A lysine on one helix of the target, a KTSC domain-containing protein from Lacticaseibacillus, stands beside a cluster of hydrophobic side chains, with a row of acidic residues nearby. The binder facing this site is an antibody Fv, numbered sequentially along each chain. Every structure and binding outcome here is a computer prediction rather than a measurement.

Target sequence: MLTMIEQQTRNDVQISIDDSTFITVVPSAVYNLEVWEYVDGSRPHRMGRMDYKFNRDSFAGFIYRLFPGVDFVKIHDLQKQINPFFDFEV

Starting design: VH: EVQLVQSGAEVKKPGSSVKVSCKASGGSIRSFGVSWVRQAPGQGLEWMGGINPKYGTINYAQKFQGRVTITADESTSTAYMELSSLRSEDTAVYYCARTSIFSPLFLISWGQGTLVTVSS VL: NFMLTQPHSVSESPGKTVTISCTRSSGSIGDIPVYWYQQRPGSAPTTVIYRNKYRLSGVPDRFSGSIDSSSNSASLTISGLKTEDEADYYCQSYDVSLKELVFGGGTKLTVL

Predicted complex (target, then binder):
């Protein structure tokens, strides 16, 4: 669930996965999706990035590499939150 | 800023059960997963299992399968671990710990621990 | 199924550097991240290193983590040792097939 406050303060979109991980989406960038991790106020670090716009079929593999053993239902749930920012329906 | 506060120490007889609570303060238990780890006196850490309240998923370590029950009450932001058929070797400090709900690969922060003593 | 093996104890003088090893018995150390916990006597553990090398907030930069594929091990290195670093240290990884967290046996660090 993306907050409007996050959209207003940055040119990119943030999607919180939980209290320690988030995704940034900048649809106009070459690497338009990044996964970030931070824990208890540590400086965030980028776990990985991809060109999601043209490679979304590779998303599950990308996420599994970053989060070994993650349930596919969670990956699917996450994609449902990401996809609206890329306008794939046309 | 999320703190995990556990219930107080307990003394139990062999064959009984114990239920330890772990209350999240400063946040909702829906925002993270909860794992349980125990430590017998003078021994190492041993993972028991964990729960992801958002997805309703529970995983138990094979060693404890059948004896441990892990639950959560989202309305009170409290997780519970119940261990049945207690034996003296179950004497340990039991910790709850916060994990990521997406992928619980590690323990982010820890409760203060609950000593459970099993003796006749 | 794999085990993580740590030395039972290590010791070193204040101001010096110590390295605590964590050797994985099967599968590659590099495939699944390693995590490190500190437990001072009488206290709950605290998380100090996540995902091989990143420090949690408040952890001094003299703590560092690394992995070495040739020895199939992870290491926690503490430089500039202080007496407050005297604690038990545990490494931990994840067994994907069992969906279990796996801890090393722990290392007692003594600062002389």

At the start, heavy-chain F102 in CDR-H3 lies against that lysine, target K74, and against target I17, I63, F67, V70 and L78. Heavy-chain R98 pairs with target D19 and D40. The light chain covers the target strands bearing E37, H45 and M47, and the loop around P68. Each variant is made from the best design so far and compared with it.

If the binder takes on light-chain V96F, its predicted engagement with the target is severely impaired. The valine, in CDR-L3, rests on target P68. With phenylalanine there is no reliable model of the complex, so we can only infer that the ring is too bulky for a spot that accommodates a small branched side chain.

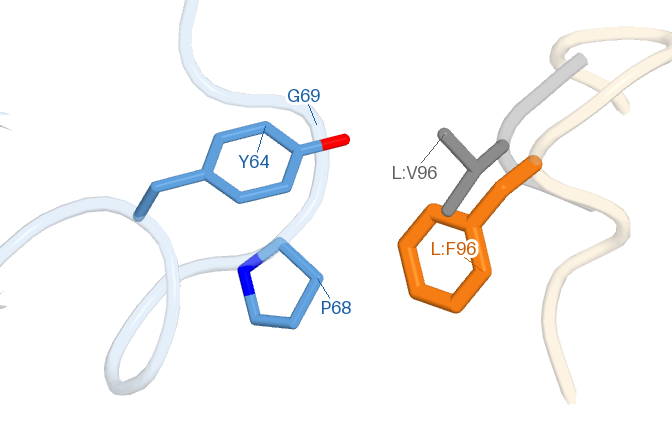
Light-chain V96F is shown near target Y64, P68 and G69, with the old side chain gray, the new one orange and target residues blue. The close-ups each come from a single predicted structure, whose polar contacts are dashed; the discussion ignores those that don't recur across predictions.

If the binder undergoes heavy-chain Y55M, its complex is expected to form less readily. This CDR-H2 tyrosine lies against target K74 and hydrogen-bonds to target D77. Methionine keeps the first contact but has no hydroxyl for the second. New contacts elsewhere, with target S20 and P68, apparently fail to compensate.

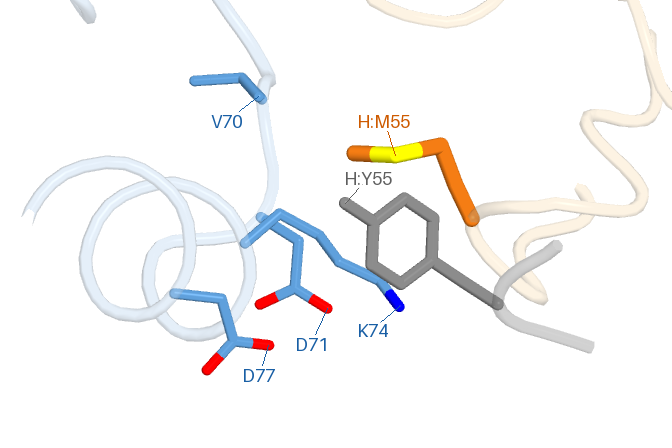
Heavy-chain Y55M is shown with target V70, D71, K74 and D77.

The light-chain R51W variant seems, in the prediction, to bind far less strongly than the best design so far. The CDR-L2 arginine forms a salt bridge with target E37, leans on M47 and hydrogen-bonds to the backbone of L66. Tryptophan yields no dependable structure. A rigid, neutral ring is probably a poor substitute for a flexible cation beside a glutamate.

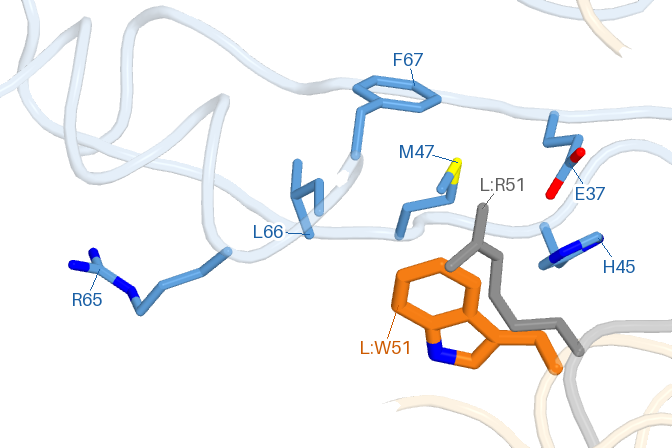
Light-chain R51W is shown with target E37, H45, M47, R65, L66 and F67.

The binder is altered by heavy-chain F32R/F102R, and its modelled grip is greatly loosened. F32, in CDR-H1, only grazes target D19, whereas F102 fills the hydrophobic cluster. The variant cannot be placed with confidence. Burying a charge at position 102 is a plausible cause, although the two swaps are not tested separately.

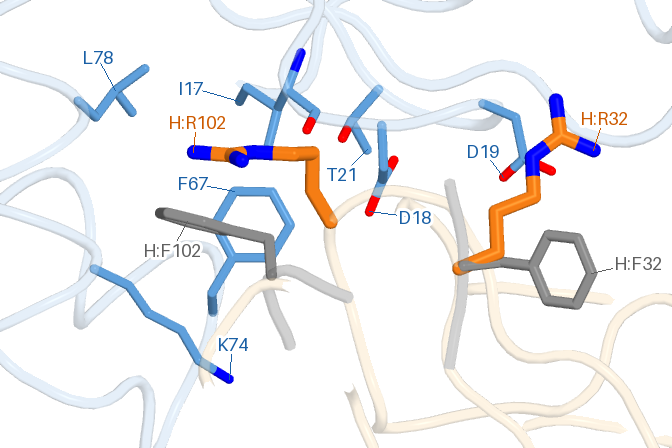
Heavy-chain F32R/F102R is laid onto the earlier design's pose, beside target I17, D18, D19, T21, F67, K74 and L78.

With heavy-chain F102V/light-chain R51T, engagement is predicted to be impaired. One swap shrinks the side chain in the hydrophobic cluster, and the other removes the charge that pairs with target E37. Either could be costly, and the modelled complex is too uncertain to show which contacts survive.

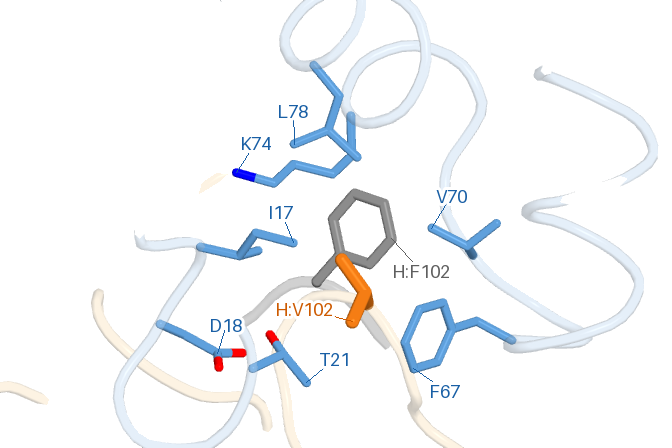
The heavy-chain F102V swap of this pair is shown with target I17, D18, T21, F67, V70, K74 and L78.

If the binder undergoes heavy-chain F102V alone, the complex is expected to form less readily. Valine still touches target I17, F67 and V70 but no longer reaches I63, K74 or L78, and the backbone hydrogen bond to K74 disappears. Heavy-chain Y55 also loses its bond to target D77. The position seems to need size as well as hydrophobicity, and the starting design remains the best so far.

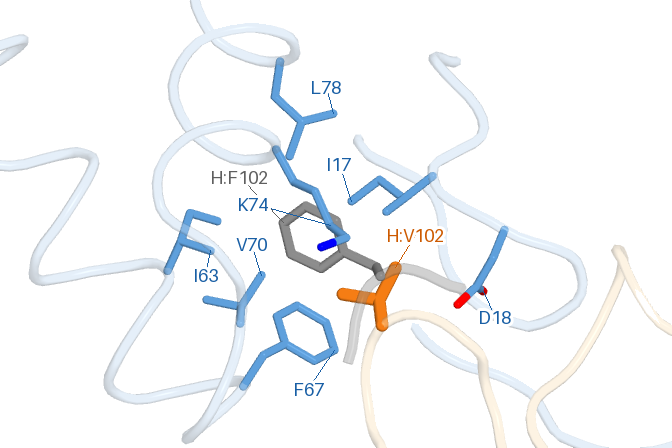
Heavy-chain F102V is shown with target I17, D18, I63, F67, V70, K74 and L78.

The heavy-chain L105H/I108R variant is predicted to bind more strongly than the best design so far. Both positions are in CDR-H3. Residue 105 just brushes target P68 before and after, while residue 108 trades packing on target V39 for salt bridges with D19 and D40 and a hydrogen bond to S20. Elsewhere, light-chain P33 gains a contact with target P68 and a few others lapse, including the bond from heavy-chain S100 to target D18. A second arginine at the acidic loops is the likelier explanation, but neither swap is isolated. Both are carried forward.

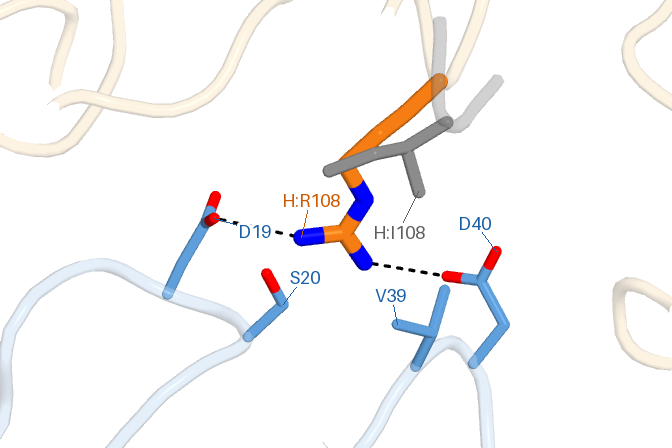
Heavy-chain I108R is shown with target D19, S20, V39 and D40.

The binder is altered by heavy-chain I29L, and its computed grip stays about as it was. Neither side chain makes lasting contact with the target from this CDR-H1 position, so exchanging two similar hydrophobic residues has little to act on. The swap is not kept.

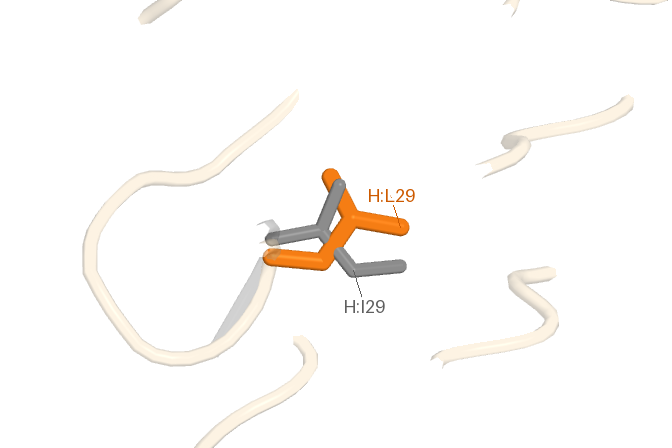
Heavy-chain I29L is shown with no target residue close enough to draw.

If the binder takes on heavy-chain F106Y, its predicted engagement is impaired. The CDR-H3 phenylalanine sits on target V39, whereas tyrosine gives up that packing and only skims S20 and E37. Heavy-chain H105 gains contacts with target F67 and P68, but heavy-chain F102 loses its backbone bond to target D18. The hydroxyl may be hard to accommodate without shifting the loop.

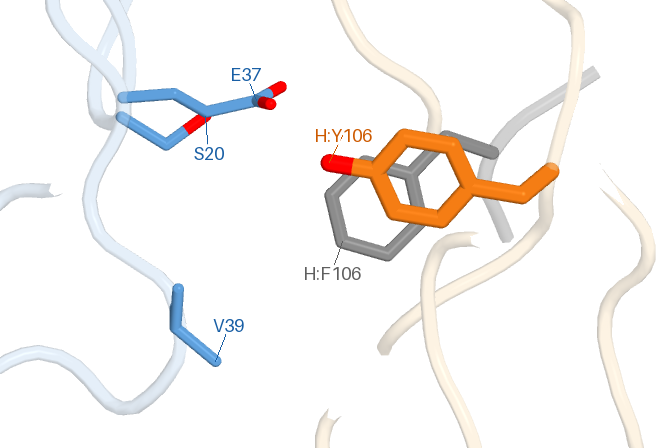
Heavy-chain F106Y is shown with target S20, E37 and V39.

After light-chain V96G, the complex is expected to form much less readily. The valine, which now rests on target G69, gives way to a glycine with no stable contact. Light-chain I32 also leaves target P68, and the heavy chain loses contacts with target D77 and I63. Taken with the phenylalanine result, this suggests a space fitted to a modest side chain.

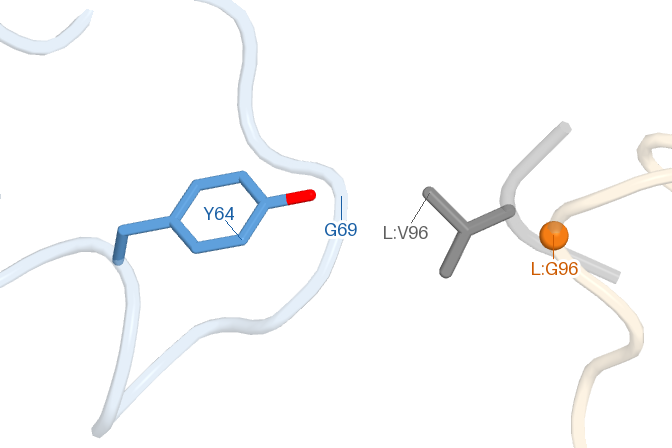
Light-chain V96G is shown with target Y64 and G69.

The heavy-chain F32K/light-chain R51H variant appears, as modelled, to bind far less strongly than the best design so far. It replaces a marginal neighbor of target D19 along with the arginine that meets target E37 and M47, and no trustworthy arrangement emerges. Histidine is shorter and mostly neutral, so a lost salt bridge would fit the other variants at position 51. The lysine could also contribute.

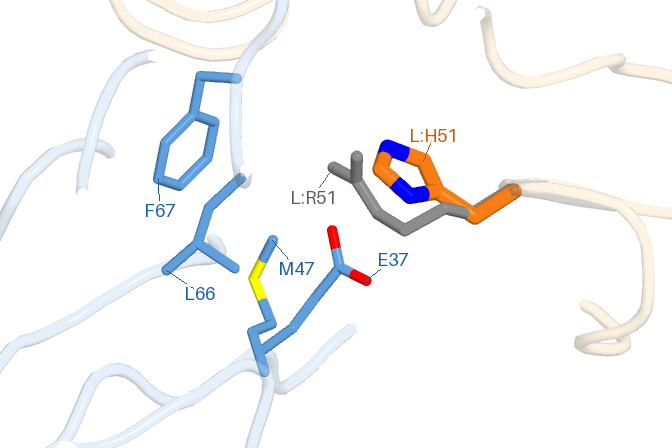
Light-chain R51H is laid onto the earlier design's pose, beside target E37, M47, L66 and F67.

The binder is altered by heavy-chain S100I, and its predicted grip loosens. The CDR-H3 serine lightly touches target D18 and S20, while isoleucine packs against S20. The contacts alone do not explain the decline, though a branched, nonpolar group may sit badly against such a polar stretch.

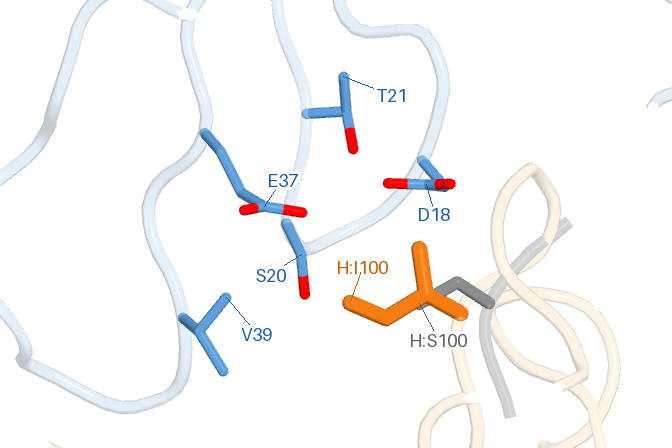
Heavy-chain S100I is shown with target D18, S20, T21, E37 and V39.

If the binder takes on heavy-chain R98N, its engagement is predicted to suffer badly. The arginine at the base of CDR-H3 forms a salt bridge with target D19, but the shorter, neutral asparagine holds on to nothing in the target. Contacts elsewhere with target D77 and P68 also go. Heavy-chain R108 apparently cannot cover the acidic loops alone.

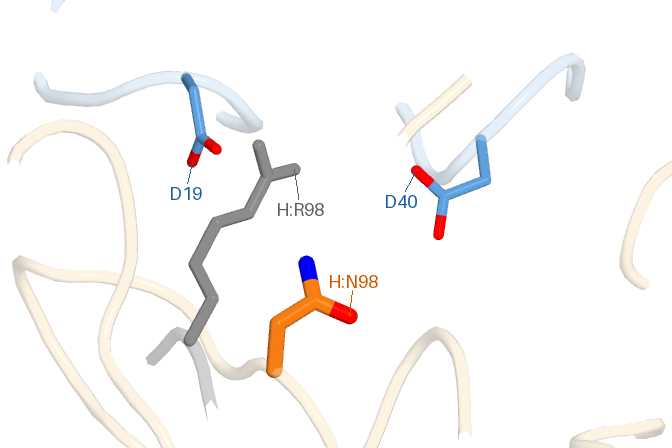
Heavy-chain R98N is shown with target D19 and D40.

If the binder undergoes heavy-chain Y55I, the modelled complex forms much less readily. Isoleucine still meets target K74 but loses both the packing and the hydrogen bond with D77. Heavy-chain I101 also loses its backbone bonds to target D18 and K74. As with methionine, hydrophobic contact alone seems insufficient, and the disturbance to CDR-H3 may account for the larger drop.

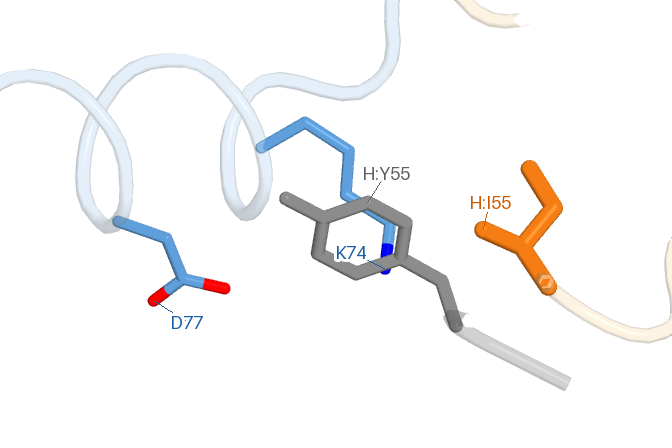
Heavy-chain Y55I is shown with target K74 and D77.

The heavy-chain S100G variant is computed to bind more strongly than the best design so far. Glycine itself hardly meets target D18, and the main changes occur around it. Heavy-chain S31 gains a backbone-to-backbone hydrogen bond with target D19, heavy-chain R98 bonds to target S20, and heavy-chain R108 moves a salt bridge from target D40 to D18. The losses include the backbone bond from heavy-chain F102 to target D18. Removing the side chain may let the binder settle against the acidic stretch, which would also fit the isoleucine result. The swap is carried forward.

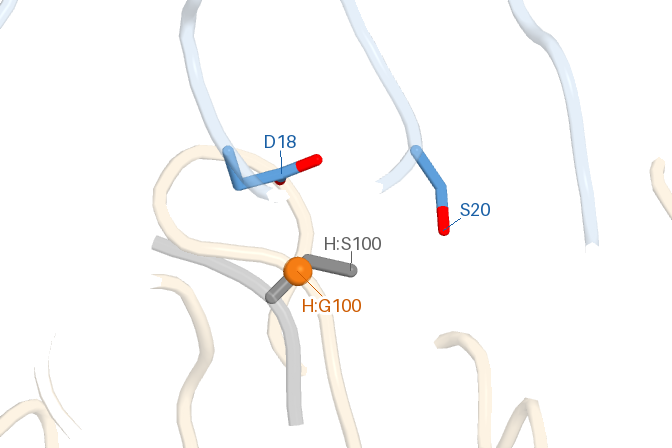
Heavy-chain S100G is shown with target D18 and S20.

The binder is altered by heavy-chain F106L, and its predicted grip is essentially unchanged. Leucine covers target V39 as phenylalanine does, while contacts elsewhere are gained at target D18 and D40 and lost at D19. Set beside tyrosine, this suggests that nonpolar packing matters more here than an aromatic ring. The design keeps F106.

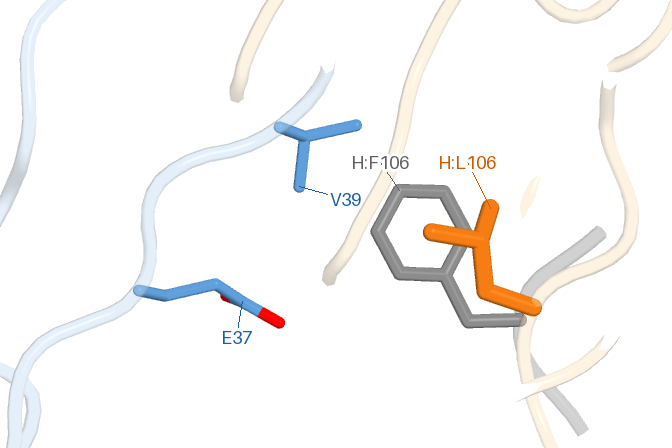
Heavy-chain F106L is shown with target E37 and V39.

If the binder takes on heavy-chain N52D, its engagement is predicted to be enhanced. The CDR-H2 asparagine only grazes target K74, whereas aspartate, nearly the same shape but negatively charged, forms a salt bridge with it. Heavy-chain I101 also comes to rest on that lysine, though the heavy-chain arginines lose some contact with target S20. The new charge pair probably explains the gain, and the swap is kept.

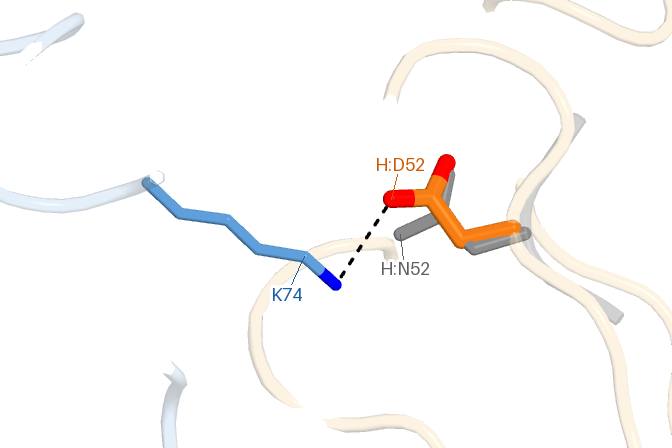
Heavy-chain N52D is shown with target K74.

The best design overall carries heavy-chain N52D/S100G/L105H/I108R and an unchanged light chain. It is predicted to bind far better than the start, and its interface is modelled with confidence.

Final design: VH: EVQLVQSGAEVKKPGSSVKVSCKASGGSIRSFGVSWVRQAPGQGLEWMGGIDPKYGTINYAQKFQGRVTITADESTSTAYMELSSLRSEDTAVYYCARTGIFSPHFLRSWGQGTLVTVSS VL: NFMLTQPHSVSESPGKTVTISCTRSSGSIGDIPVYWYQQRPGSAPTTVIYRNKYRLSGVPDRFSGSIDSSSNSASLTISGLKTEDEADYYCQSYDVSLKELVFGGGTKLTVL

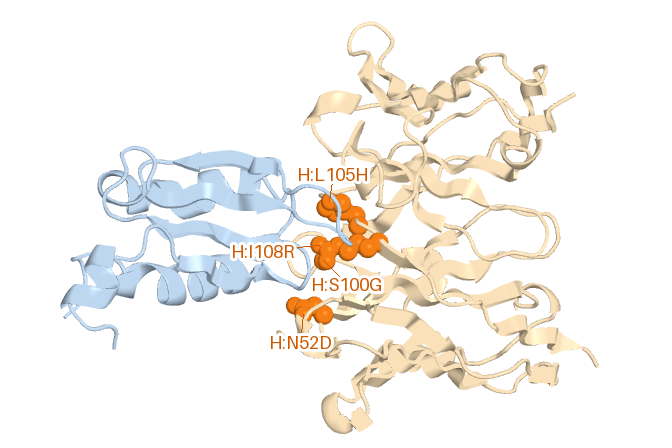
The whole final complex is shown with the target pale blue, the binder pale orange and the side chains that differ from the start as orange spheres.

The predictions favor a large hydrophobic anchor surrounded by matched charges. Phenylalanine at heavy-chain 102 fills the target's hydrophobic cluster. Next to it, target K74 is best served by aspartate at heavy-chain 52 and by tyrosine at heavy-chain 55, which also hydrogen-bonds to target D77. The acidic target residues D18, D19 and D40 favor arginine at heavy-chain 98, glycine at 100 and probably another arginine at 108, which is tested only alongside histidine at 105.

Around this core, the predictions favor phenylalanine or leucine at heavy-chain 106 over target V39, valine at light-chain 96 by target P68, and arginine at light-chain 51 opposite target E37. They argue against shrinking or charging the anchor, replacing the arginines at heavy-chain 98 and light-chain 51, or exchanging heavy-chain Y55 for a purely nonpolar residue. They also disfavor bulk at heavy-chain 100, a hydroxyl on the ring at heavy-chain 106, and a much larger or smaller side chain at light-chain 96.